# Redesigning a helical minibinder against HisF: mutations at Gly51, Glu20, Arg53, Phe24 and their neighbours

An exposed phenylalanine stands out on this face of the target, with a methionine and a proline right behind it in the same loop. Around this small greasy patch the surface turns polar and charged, with arginines, lysines, an aspartate and a glutamate all within reach of a binder.

The target is the imidazole glycerol phosphate synthase subunit HisF from Lacticaseibacillus casei, an enzyme subunit of histidine biosynthesis. Every structure and every binding effect described here is a computed prediction, and none has been measured.

Target sequence: MLTKRIIPCLDVDHGRVKKGINFVQLKDVGDPVAIAKAYQEQGADELVFLDITATNEARGTLVQTVEAVANQVFMPLTVGGGIQSVADMHALLRAGADKVSLNSAAVADPSLLTAGAEKFGRQAIVAAIDTRWQADQNRYQVTVNGGRTSVDLDAITWAKQAVAAGAGELLVTSMDADGTESGFDLRLHQQLTAAVQVPIIASGGAGSTTDFVQLFTQTTVSAGLAASIFHFGELTVPQVKTALKQAKVAVR

Starting binder, 66 residues: MTLKEFFRSLTKEQKEKVKELFGFYGLEVDEEGESLEEQVEKKIKELEKNGIPPKNFLERAKYRLK

The two are predicted to dock like this:
């Protein structure tokens, strides 16, 4: 049985870890290297870096940040945000990322996943899928641009297409659950694990150790991802892993 | 860390887990083929040829075994 993974996510803006406090302003959380080292000391299984800066000028800063972190920590690293080409993927992998995560560019052109998988291997290619429940269509719908733009595309259908195109893993965020701290969107992840065979990283809604226990006992996802509860000290990775071990969930 | 040092550092239990660990890096172990170390070595060279093994690859792999 494969062990389940606990993965902190760092939103990075101009080389600093940030967290949104409203739609206009970001709170500075700290230096990504220092934060990554603290998560390594806590025993985090992996890290995800999400570049929330939307400009070409920020790409060089992201590459430098990834390189600095990879020189200081041994956790596997997934890097996403603004990846639009195989050259973008290569730059981040060369800097020290183990995987790259694609969202809107892959939705616009699924062959980008294919090109990445052919050149670097499926194991290096993550499709990030942001979802929102659409009651009038009775489906989970794909969103892009941080959840601000709906796409007329069923999220389960897109997940199957992304895997067929070459994604070796999915990072799936429930925008409905994100920021609520009321638990992961279990129904979403149950539908996704029934639809695809690649590992799924669940994101959105984590607020307590119980939320991680429910995630891994009620779904077959491979990993749980959280940001704010870890950054603000509401919960630590060891606390989550202790609760999981007590519930007989296999963790490292 | 060298590949030899990595394999020397493994406990008996960890050697059984190496298959799932290197599955993270895309290795599908052939149980009837070459030794696990030889298969891992070939996979590492494949990743290097494609320009993607991360810095400190074996130490990062060892971290996951803790």
């Amino acid at each position: 049985m494969l062990t389940k993974r606990i993965i902190p996510c760092l939103d990075v803006d101009h080389g600093r870890v940030k967290k949104g406090i409203n739609f206009v302003q970001l709170k500075d959380v700290g230096d990504p290297v220092a934060i990554a080292k603290a998560y390594q000391e806590q025993g985090a299984d992996e890290l995800v870096f999400l570049d929330i800066t939307a400009t070409n000028e920020a790409r060089g800063t992201l590459v430098q940040t990834v390189e600095a972190v990879a020189n200081q920590v041994f956790m596997p690293l997934t890097v996403g945000g603004g990846i639009q080409s195989v050259a973008d993927m290569h730059a981040l992998l060369r800097a020290g990322a183990d995987k790259v995560s694609l969202n809107s560019a892959a939705v616009a052109d699924p062959s980008l996943l294919t090109a990445g998988a052919e050149k670097f291997g499926r194991q290096a290619i993550v499709a990030a899928i942001d979802t929102r429940w659409q009651a009038d269509q009775n489906r989970y719908q794909v969103t892009v641009n941080g959840g601000r733009t709906s796409v007329d595309l069923d999220a389960i259908t897109w997940a199957k297409q992304a895997v067929a195109a070459g994604a070796g893993e999915l990072l799936v965020t429930s925008m409905d659950a994100d920021g609520t701290e009321s638990g992961f969107d279990l129904r979403l992840h149950q539908q996704l694990t029934a639809a695809v065979q690649v590992p799924i990283i669940a994101s959105g809604g984590a607020g307590s150790t119980t939320d991680f226990v429910q995630l891994f006992t009620q779904t077959t996802v491979s990993a749980g991802l959280a940001a704010s509860i870890f950054h603000f000290g509401e919960l630590t990775v060891p606390q989550v892993k202790t609760a999981l071990k007590q519930a007989k969930v296999a963790v490292r | 860390m060298t590949l030899k040092e990595f394999f020397r550092s493994l406990t008996k239990e960890q050697k059984e887990k190496v298959k799932e660990l290197f599955g993270f890096y895309g290795l599908e172990v052939d149980e009837e083929g070459e030794s696990l170390e030889e298969q891992v070595e070939k996979k590492i060279k494949e990743l290097e040829k494609n320009g993607i093994p991360p810095k400190n690859f074996l130490e990062r792999a060892k971290y996951r075994l803790k």

The exposed phenylalanine is target Phe74, followed by Met75 and Pro76. In the starting model, binder Tyr63, Arg60, Glu59 and Asn56 all pack against Phe74. Arg60 also forms a salt bridge with target Asp98, and Lys55 forms one with target Glu67. On helix 2, binder Phe24 covers Pro76, Asp98 and Lys99, while Glu20 rests on Leu2. Each step below is compared with the running best, which at first is this starting design.

## Step 1: lysine in place of Gly51

Gly51 sits in the loop before helix 4, near target His90 and Arg94 but hardly in contact with them. Introducing lysine here is predicted to decrease the binder's affinity for the target, so Gly51 stays. The model gives no reliable placement for the variant. A likely reason is charge: the mutation brings a positive side chain close to Arg94, which is also positive.

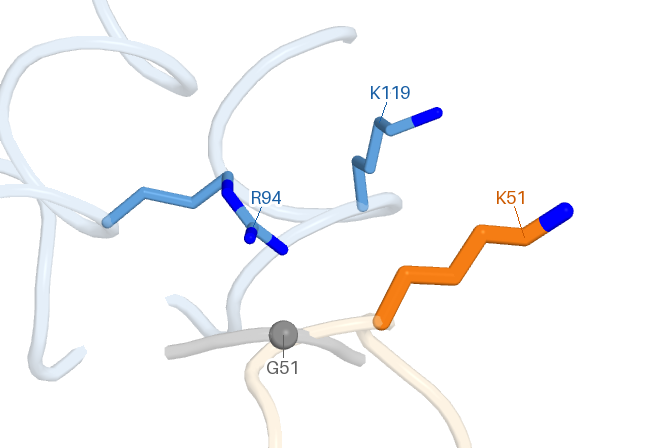
Lysine in place of binder Gly51 (old side chain gray, new one orange), with target Arg94 and Lys119 in blue. Here and below, any dashes link polar atoms that lie close in one sampled model; a bond that most other predictions lack is treated as absent in the text.

## Step 2: methionine in place of Glu20, arginine in place of Tyr25

Both residues are on helix 2. Glu20 packs against target Leu2, and Tyr25 makes only slight contact with Asp98 and Gln123. The pair, applied to this binder, is predicted to yield a looser binder of the target, and neither mutation is kept. The variant's pose is too uncertain to read. An arginine near Asp98 looks reasonable on charge alone, so the contacts don't explain the loss, and the two mutations can't be told apart.

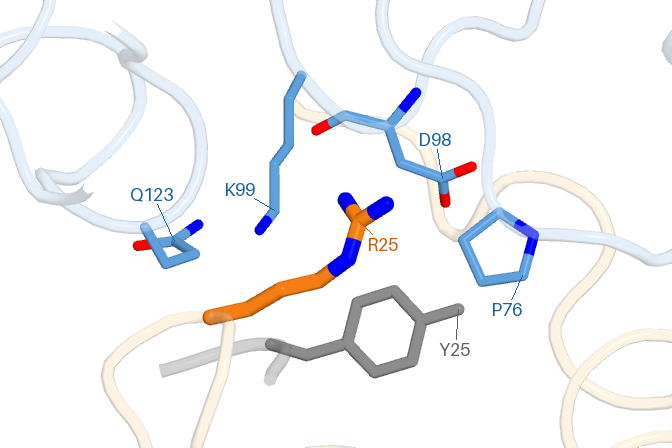
Arginine in place of binder Tyr25, laid onto the earlier design's pose, near target Pro76, Asp98, Lys99 and Gln123.

## Step 3: glutamate in place of Asn56 and of Arg64

Asn56, in the loop, packs on target Phe74. Arg64, on helix 4, lies at the edge of a mixed group: Arg5, Glu46, Pro76 and Arg252. The double variant is predicted to behave as a compromised binder, and the running best is unchanged. Its pose can't be trusted. One possible reason is that a charged glutamate suits Phe74 poorly, but Arg64 changes at the same time, so this stays open.

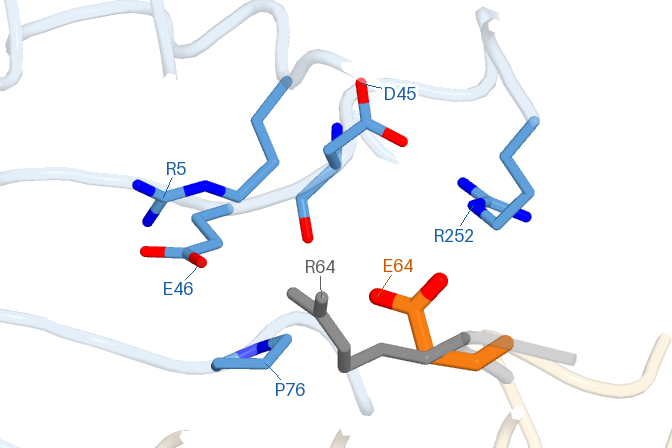
Glutamate in place of binder Arg64, laid onto the earlier design's pose, near target Arg5, Asp45, Glu46, Pro76 and Arg252.

## Step 4: arginine in place of Glu20

This mutation returns to Glu20, now on its own, and reverses its charge. The old side chain packs on target Leu2. With arginine installed, the binder is expected to prove inferior, and Glu20 remains. No dependable pose emerges, and the contact with Leu2 alone doesn't show why arginine should be worse.

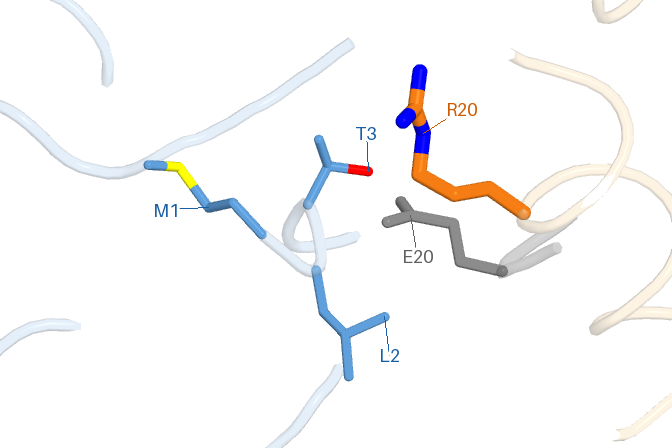
Arginine in place of binder Glu20, with target Met1, Leu2 and Thr3.

## Step 5: glutamate in place of Tyr63

Tyr63, on helix 4, is the most connected residue of the starting interface. It packs on target Gln40, Phe74, Met75 and Arg252, its side chain hydrogen-bonds to the backbone of Ala44 and to Arg252, and its own backbone also bonds to Arg252. Upon its replacement by glutamate, the complex is predicted to form less readily, so the tyrosine stays. The variant has no reliable pose. Glutamate lacks an aromatic ring to set against Phe74 and Met75, which probably accounts for at least part of the loss.

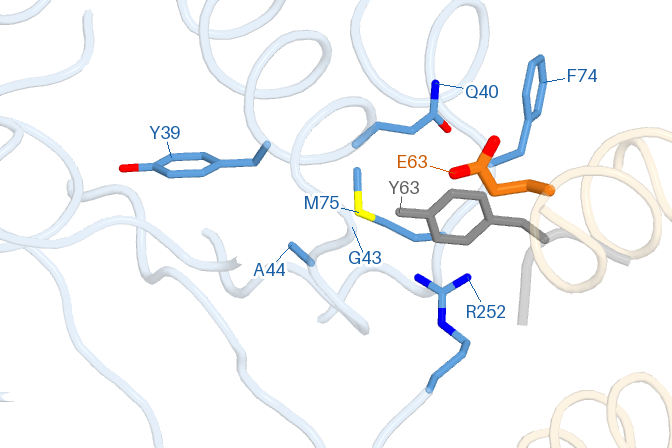
Glutamate in place of binder Tyr63, with target Tyr39, Gln40, Gly43, Ala44, Phe74, Met75 and Arg252.

## Step 6: aspartate in place of Leu47, arginine in place of Pro53

Leu47, on helix 3, only grazes target Gln123, and Pro53, in the loop, has no lasting contact with the target. If the binder is given both mutations, it will likely bind the target far better, and the pair is carried forward.

The whole pose shifts. The Arg53 side chain hydrogen-bonds to Asn71 and to the backbone of Glu67 and Ala95, and it packs along Ala70, Arg94, Ala95 and Gly96. The backbone at position 53 also pairs with that of Leu93. Elsewhere, Glu20 gains hydrogen bonds to Thr3, Lys55 gains one to the backbone of Ala97, and Asn56 loses Phe74. Asp47 touches nothing steadily. The long, polar arginine probably helps by making so many new contacts, though this step doesn't test it without Asp47.

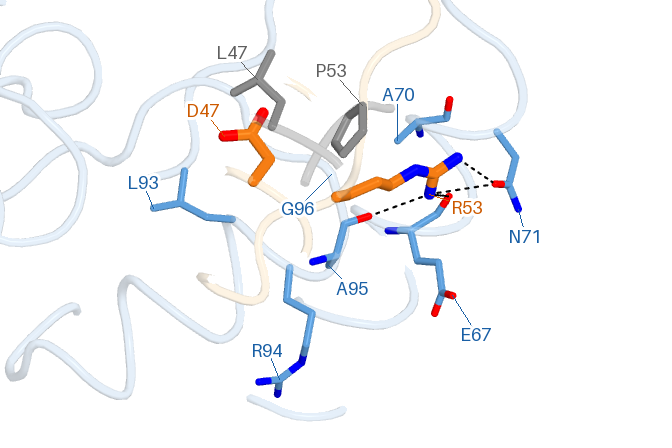
Arginine in place of binder Pro53 and aspartate in place of Leu47, the old binder laid onto the new pose, with target Glu67, Ala70, Asn71, Leu93, Arg94, Ala95 and Gly96.

## Step 7: asparagine in place of Arg53

The running best now carries Arg53 with the contacts just described, and this mutation trades it for a shorter, uncharged side chain. Introducing asparagine is predicted to decrease the affinity for the target by a large margin, and Arg53 is retained. All that remains at this position is a side-chain hydrogen bond to the backbone of Arg94. Asparagine is polar too, so its shorter reach is the likelier shortcoming.

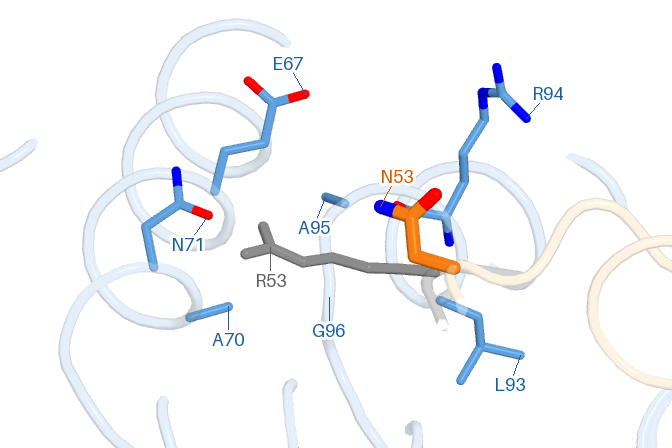
Asparagine in place of binder Arg53, with target Glu67, Ala70, Asn71, Leu93, Arg94, Ala95 and Gly96.

## Step 8: phenylalanine in place of Arg53, arginine in place of Glu59

Arg53 again gives up its network, this time to an aromatic ring, while Glu59 on helix 4, which packs on target Phe74, becomes arginine. The pair, applied to this binder, is predicted to yield a far looser binder of the target, and both are dropped. The pose is unreliable. A phenylalanine side chain can't replace arginine's hydrogen bonds, a plausible cause, but the share due to Arg59 is unknown.

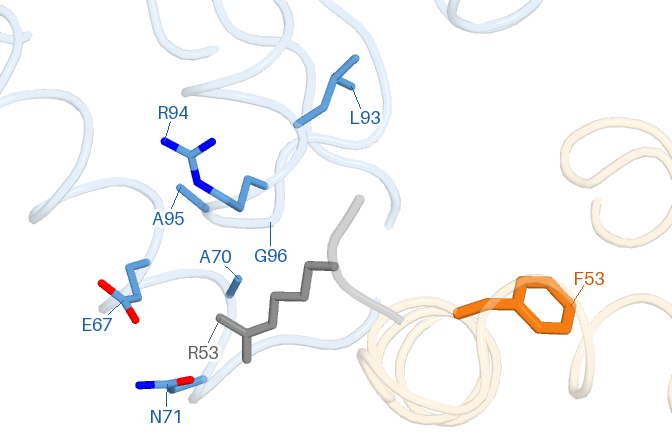
Phenylalanine in place of binder Arg53, laid onto the earlier design's pose, with target Glu67, Ala70, Asn71, Leu93, Arg94, Ala95 and Gly96.

## Step 9: lysine in place of Glu59

Here Glu59, which packs on target Phe74, changes alone, from negative to positive. The variant is predicted to behave as an improved binder, and Lys59 joins the running best. The new side chain still packs on Phe74. Meanwhile, Tyr25 loses a hydrogen bond to Asp98 and Lys55 loses its bond to the backbone of Ala97. The listed contacts therefore don't explain the gain.

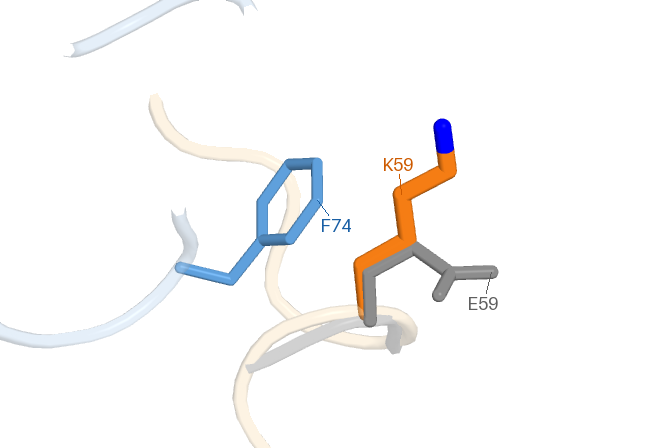
Lysine in place of binder Glu59, with target Phe74.

## Step 10: glycine in place of Glu20, lysine in place of Arg53

Glu20 now hydrogen-bonds to the side chain and backbone of target Thr3 and packs on it. Arg53 keeps its broad network. With both mutations installed, the binder is expected to prove far inferior, and neither is kept.

Gly20 has no steady contact. Lys53 holds on to Asn71, Gly96 and the backbone pairing with Leu93, but loses the bonds to the backbone of Glu67 and Ala95 and much of the packing. New contacts from Phe24 to Asp98 and from Tyr63 to Arg252 don't make up for this. Lysine has arginine's charge, so charge alone seems insufficient at position 53, though Gly20 shares in the result.

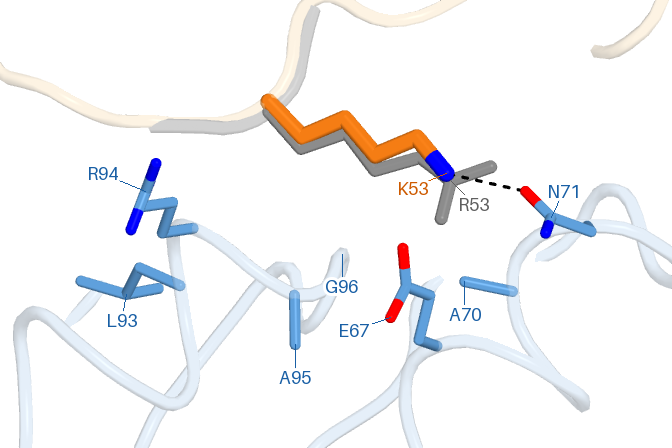
Lysine in place of binder Arg53, with target Glu67, Ala70, Asn71, Leu93, Arg94, Ala95 and Gly96.

## Step 11: glycine in place of Arg53, valine in place of Arg64

Glycine removes the Arg53 side chain altogether. Arg64 packs on target Arg252 despite their like charges, and valine makes it smaller and neutral. Upon this double change, the complex is predicted to form far less readily, and both arginines stay. There is no trustworthy pose to inspect. Losing the Arg53 side chain would be expected to hurt, but the pair doesn't show how much valine contributes.

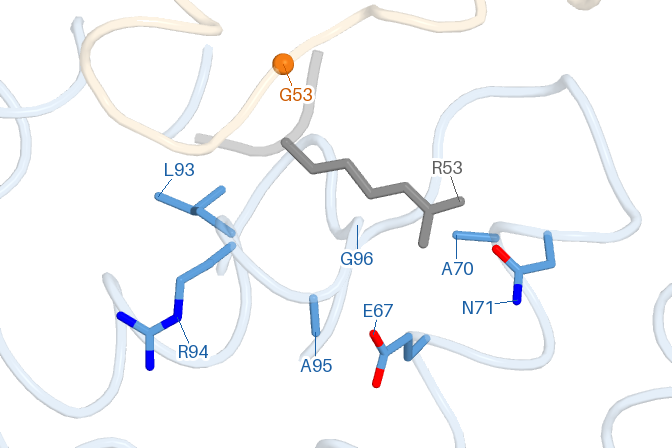
Glycine in place of binder Arg53, laid onto the earlier design's pose, with target Glu67, Ala70, Asn71, Leu93, Arg94, Ala95 and Gly96.

## Step 12: methionine in place of Glu20

Glu20, bonded to and packed on target Thr3, is replaced alone by a greasy side chain of similar length. If the binder is given this mutation, it will likely bind the target far worse, so the glutamate is kept. Met20 still packs on Thr3 but loses both hydrogen bonds, and Lys55 regains its bond to the backbone of Ala97. The lost polar contacts are the likely reason.

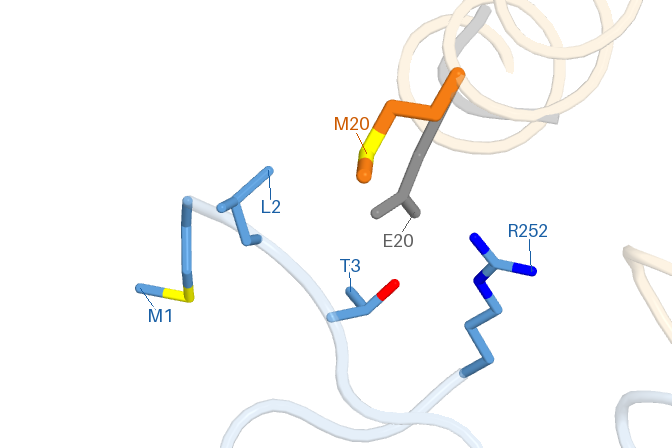
Methionine in place of binder Glu20, with target Met1, Leu2, Thr3 and Arg252.

## Step 13: isoleucine in place of Phe24

In the running best, Phe24 on helix 2 packs on target Lys99. Introducing isoleucine is predicted to decrease the binder's affinity for the target, and Phe24 stays. Ile24 comes only marginally near Gln123 and Arg252. The smaller, non-aromatic side chain probably covers too little of the surface.

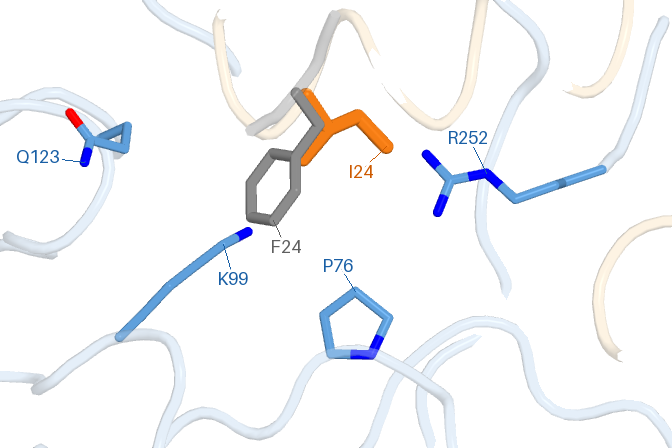
Isoleucine in place of binder Phe24, with target Pro76, Lys99, Gln123 and Arg252.

## Step 14: leucine in place of Phe24, serine in place of Arg53

Phe24 gives up its ring while Arg53, with its full network, shrinks to serine. The pair, applied to this binder, is predicted to yield a far looser binder of the target, and the running best stands.

The pose shifts. Leu24 packs well, on Pro76, Asp98 and Lys99, but Ser53 has no steady contact. Lys55 loses its salt bridge with Asp98, and Tyr63 loses Met75 and the backbone of Ala44, while Lys59 and Arg60 pick up new contacts. Serine's short side chain is a likely contributor, though the two mutations aren't separated.

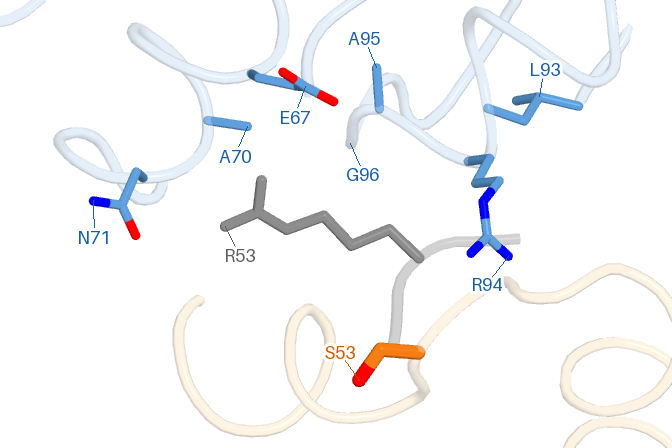
Serine in place of binder Arg53, with target Glu67, Ala70, Asn71, Leu93, Arg94, Ala95 and Gly96.

## Step 15: leucine in place of Lys17, tyrosine in place of Phe24

Both positions are on helix 2. Lys17 has no steady contact with the target, and Phe24 packs on Lys99. The double variant is predicted to behave as an improved binder, and both mutations are carried forward. Leu17 now packs on Thr3 and Tyr24 on Arg5. Nearby, Leu21 reaches Pro76, and Tyr25 packs on Pro76 and Asp98. The wider contact along helix 2 probably helps, but it can't be assigned to either mutation.

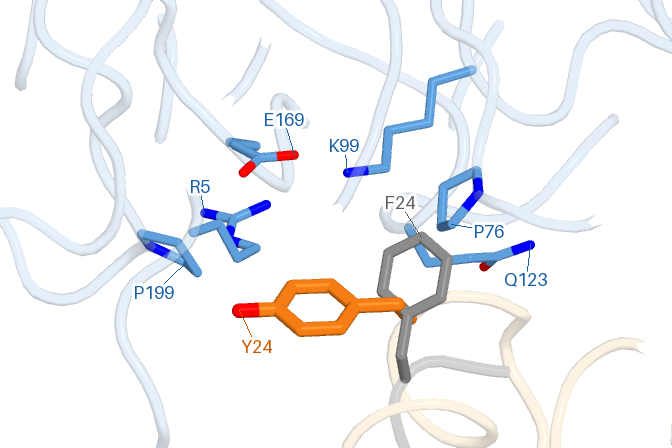
Tyrosine in place of binder Phe24, with target Arg5, Pro76, Lys99, Gln123, Glu169 and Pro199.

## Step 16: tryptophan in place of Tyr24, tyrosine in place of Lys55

Tyr24 packs on target Arg5, and Lys55 packs on Asp98 and forms a salt bridge with it. With both mutations installed, the binder is expected to prove far inferior, and neither is kept. The pose is not dependable. Tyrosine can't form lysine's salt bridge with Asp98, a plausible cause, but the larger ring at position 24 may matter as well.

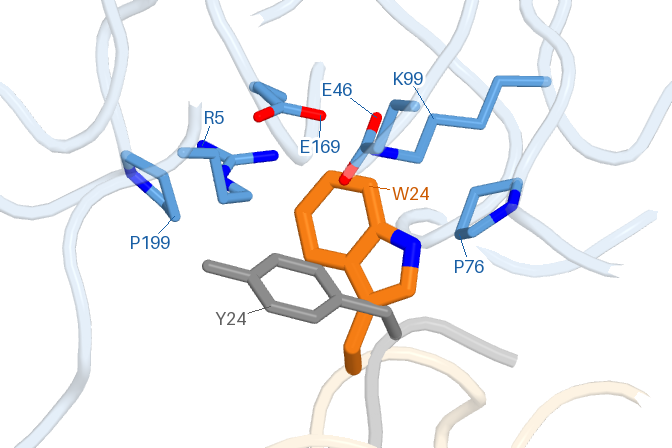
Tryptophan in place of binder Tyr24, laid onto the earlier design's pose, with target Arg5, Glu46, Pro76, Lys99, Glu169 and Pro199.

## Step 17: arginine in place of Lys66

Lys66 is the binder's final residue and only brushes target Arg252. Upon this mutation, the complex is predicted to form about as readily as before, and the running best keeps its lysine. Arg66 adds only faint contact with Gln40 and Glu41. The charge is the same and the contact is slight either way, which fits the flat result.

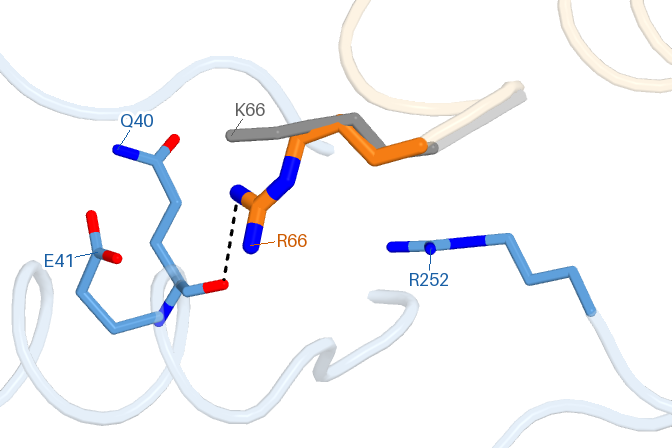
Arginine in place of binder Lys66, with target Gln40, Glu41 and Arg252.

## Step 18: serine in place of Lys59, proline in place of Arg64

Lys59 packs on target Phe74. Arg64 now hydrogen-bonds to Thr3, forms a salt bridge with Asp45 and packs on Arg252. If the binder is given both mutations, it will likely bind the target far worse, and neither is adopted.

Ser59 still packs on Phe74, but Pro64 only skims Arg252. Leu17 loses Thr3, and Leu21 and Tyr25 lose Pro76, while Glu20 gains a salt bridge with Arg252 and Arg60 a bond to the backbone of Phe74. Proline can't replace arginine's charged contact with Asp45, a likely part of the loss, with the effect of Ser59 unresolved.

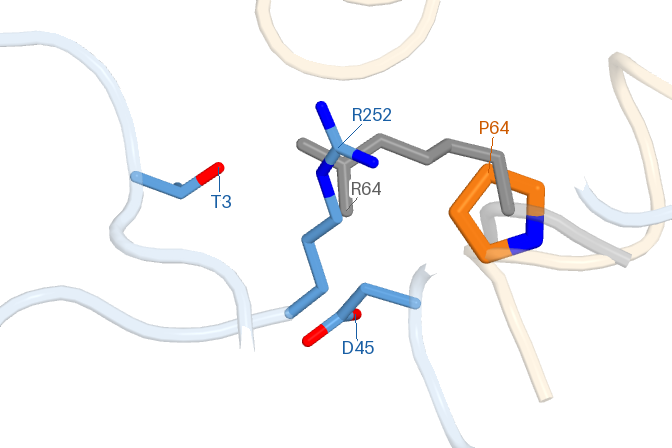
Proline in place of binder Arg64, with target Thr3, Asp45 and Arg252.

## The final design: Leu17, Tyr24, Asp47, Arg53 and Lys59

The best design is the one reached at step 15. It differs from the start at these five positions and is predicted to bind far better.

Final binder: MTLKEFFRSLTKEQKELVKELFGYYGLEVDEEGESLEEQVEKKIKEDEKNGIRPKNFLKRAKYRLK

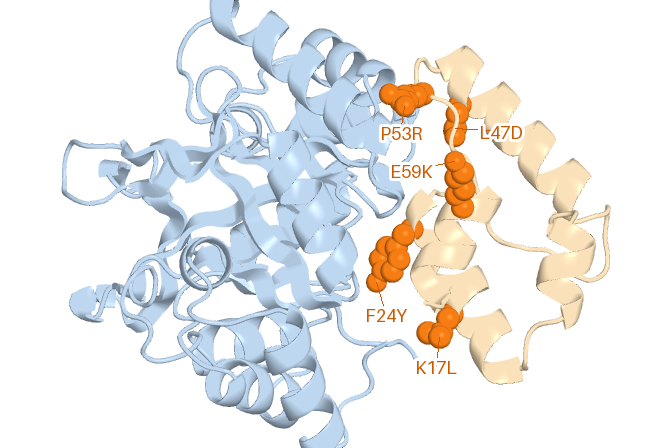
The whole final complex, target pale blue and binder pale orange, with the side chains that differ from the start as orange spheres.

## What this target wants from a binder

The predictions favor, above all, a long arginine at position 53, reaching Asn71, the backbone of Ala95 and the surface from Ala70 to Gly96. Asparagine alone is predicted to be far worse there, and lysine, phenylalanine, glycine and serine all fare badly too, though each arrives with a second mutation. Neither charge nor polarity alone seems to be enough.

Around Phe74, the predictions favor keeping the aromatic Tyr63, since glutamate there is expected to weaken binding. Lysine at position 59 is favored over glutamate, for reasons the contacts leave open. Arg60, never varied, joins this patch to Asp98.

On helix 2, an aromatic side chain at position 24 looks best. Isoleucine alone is predicted to be worse, tyrosine appears in an improved pair, and tryptophan in a poor one, so size may have a limit. Leu17 is favored only as tyrosine's partner. Glutamate suits position 20, where arginine and methionine each fail alone in the predictions. Its hydrogen bonds to Thr3 come and go between models, however, and in the final one it simply packs on Leu2.

At the charged edges, Lys55 facing Asp98 and Arg64 facing Asp45 look worth keeping, though both were changed only in pairs. The predictions advise against adding a lysine at position 51, beside Arg94, and suggest that swapping one positive residue for another at position 66 matters little.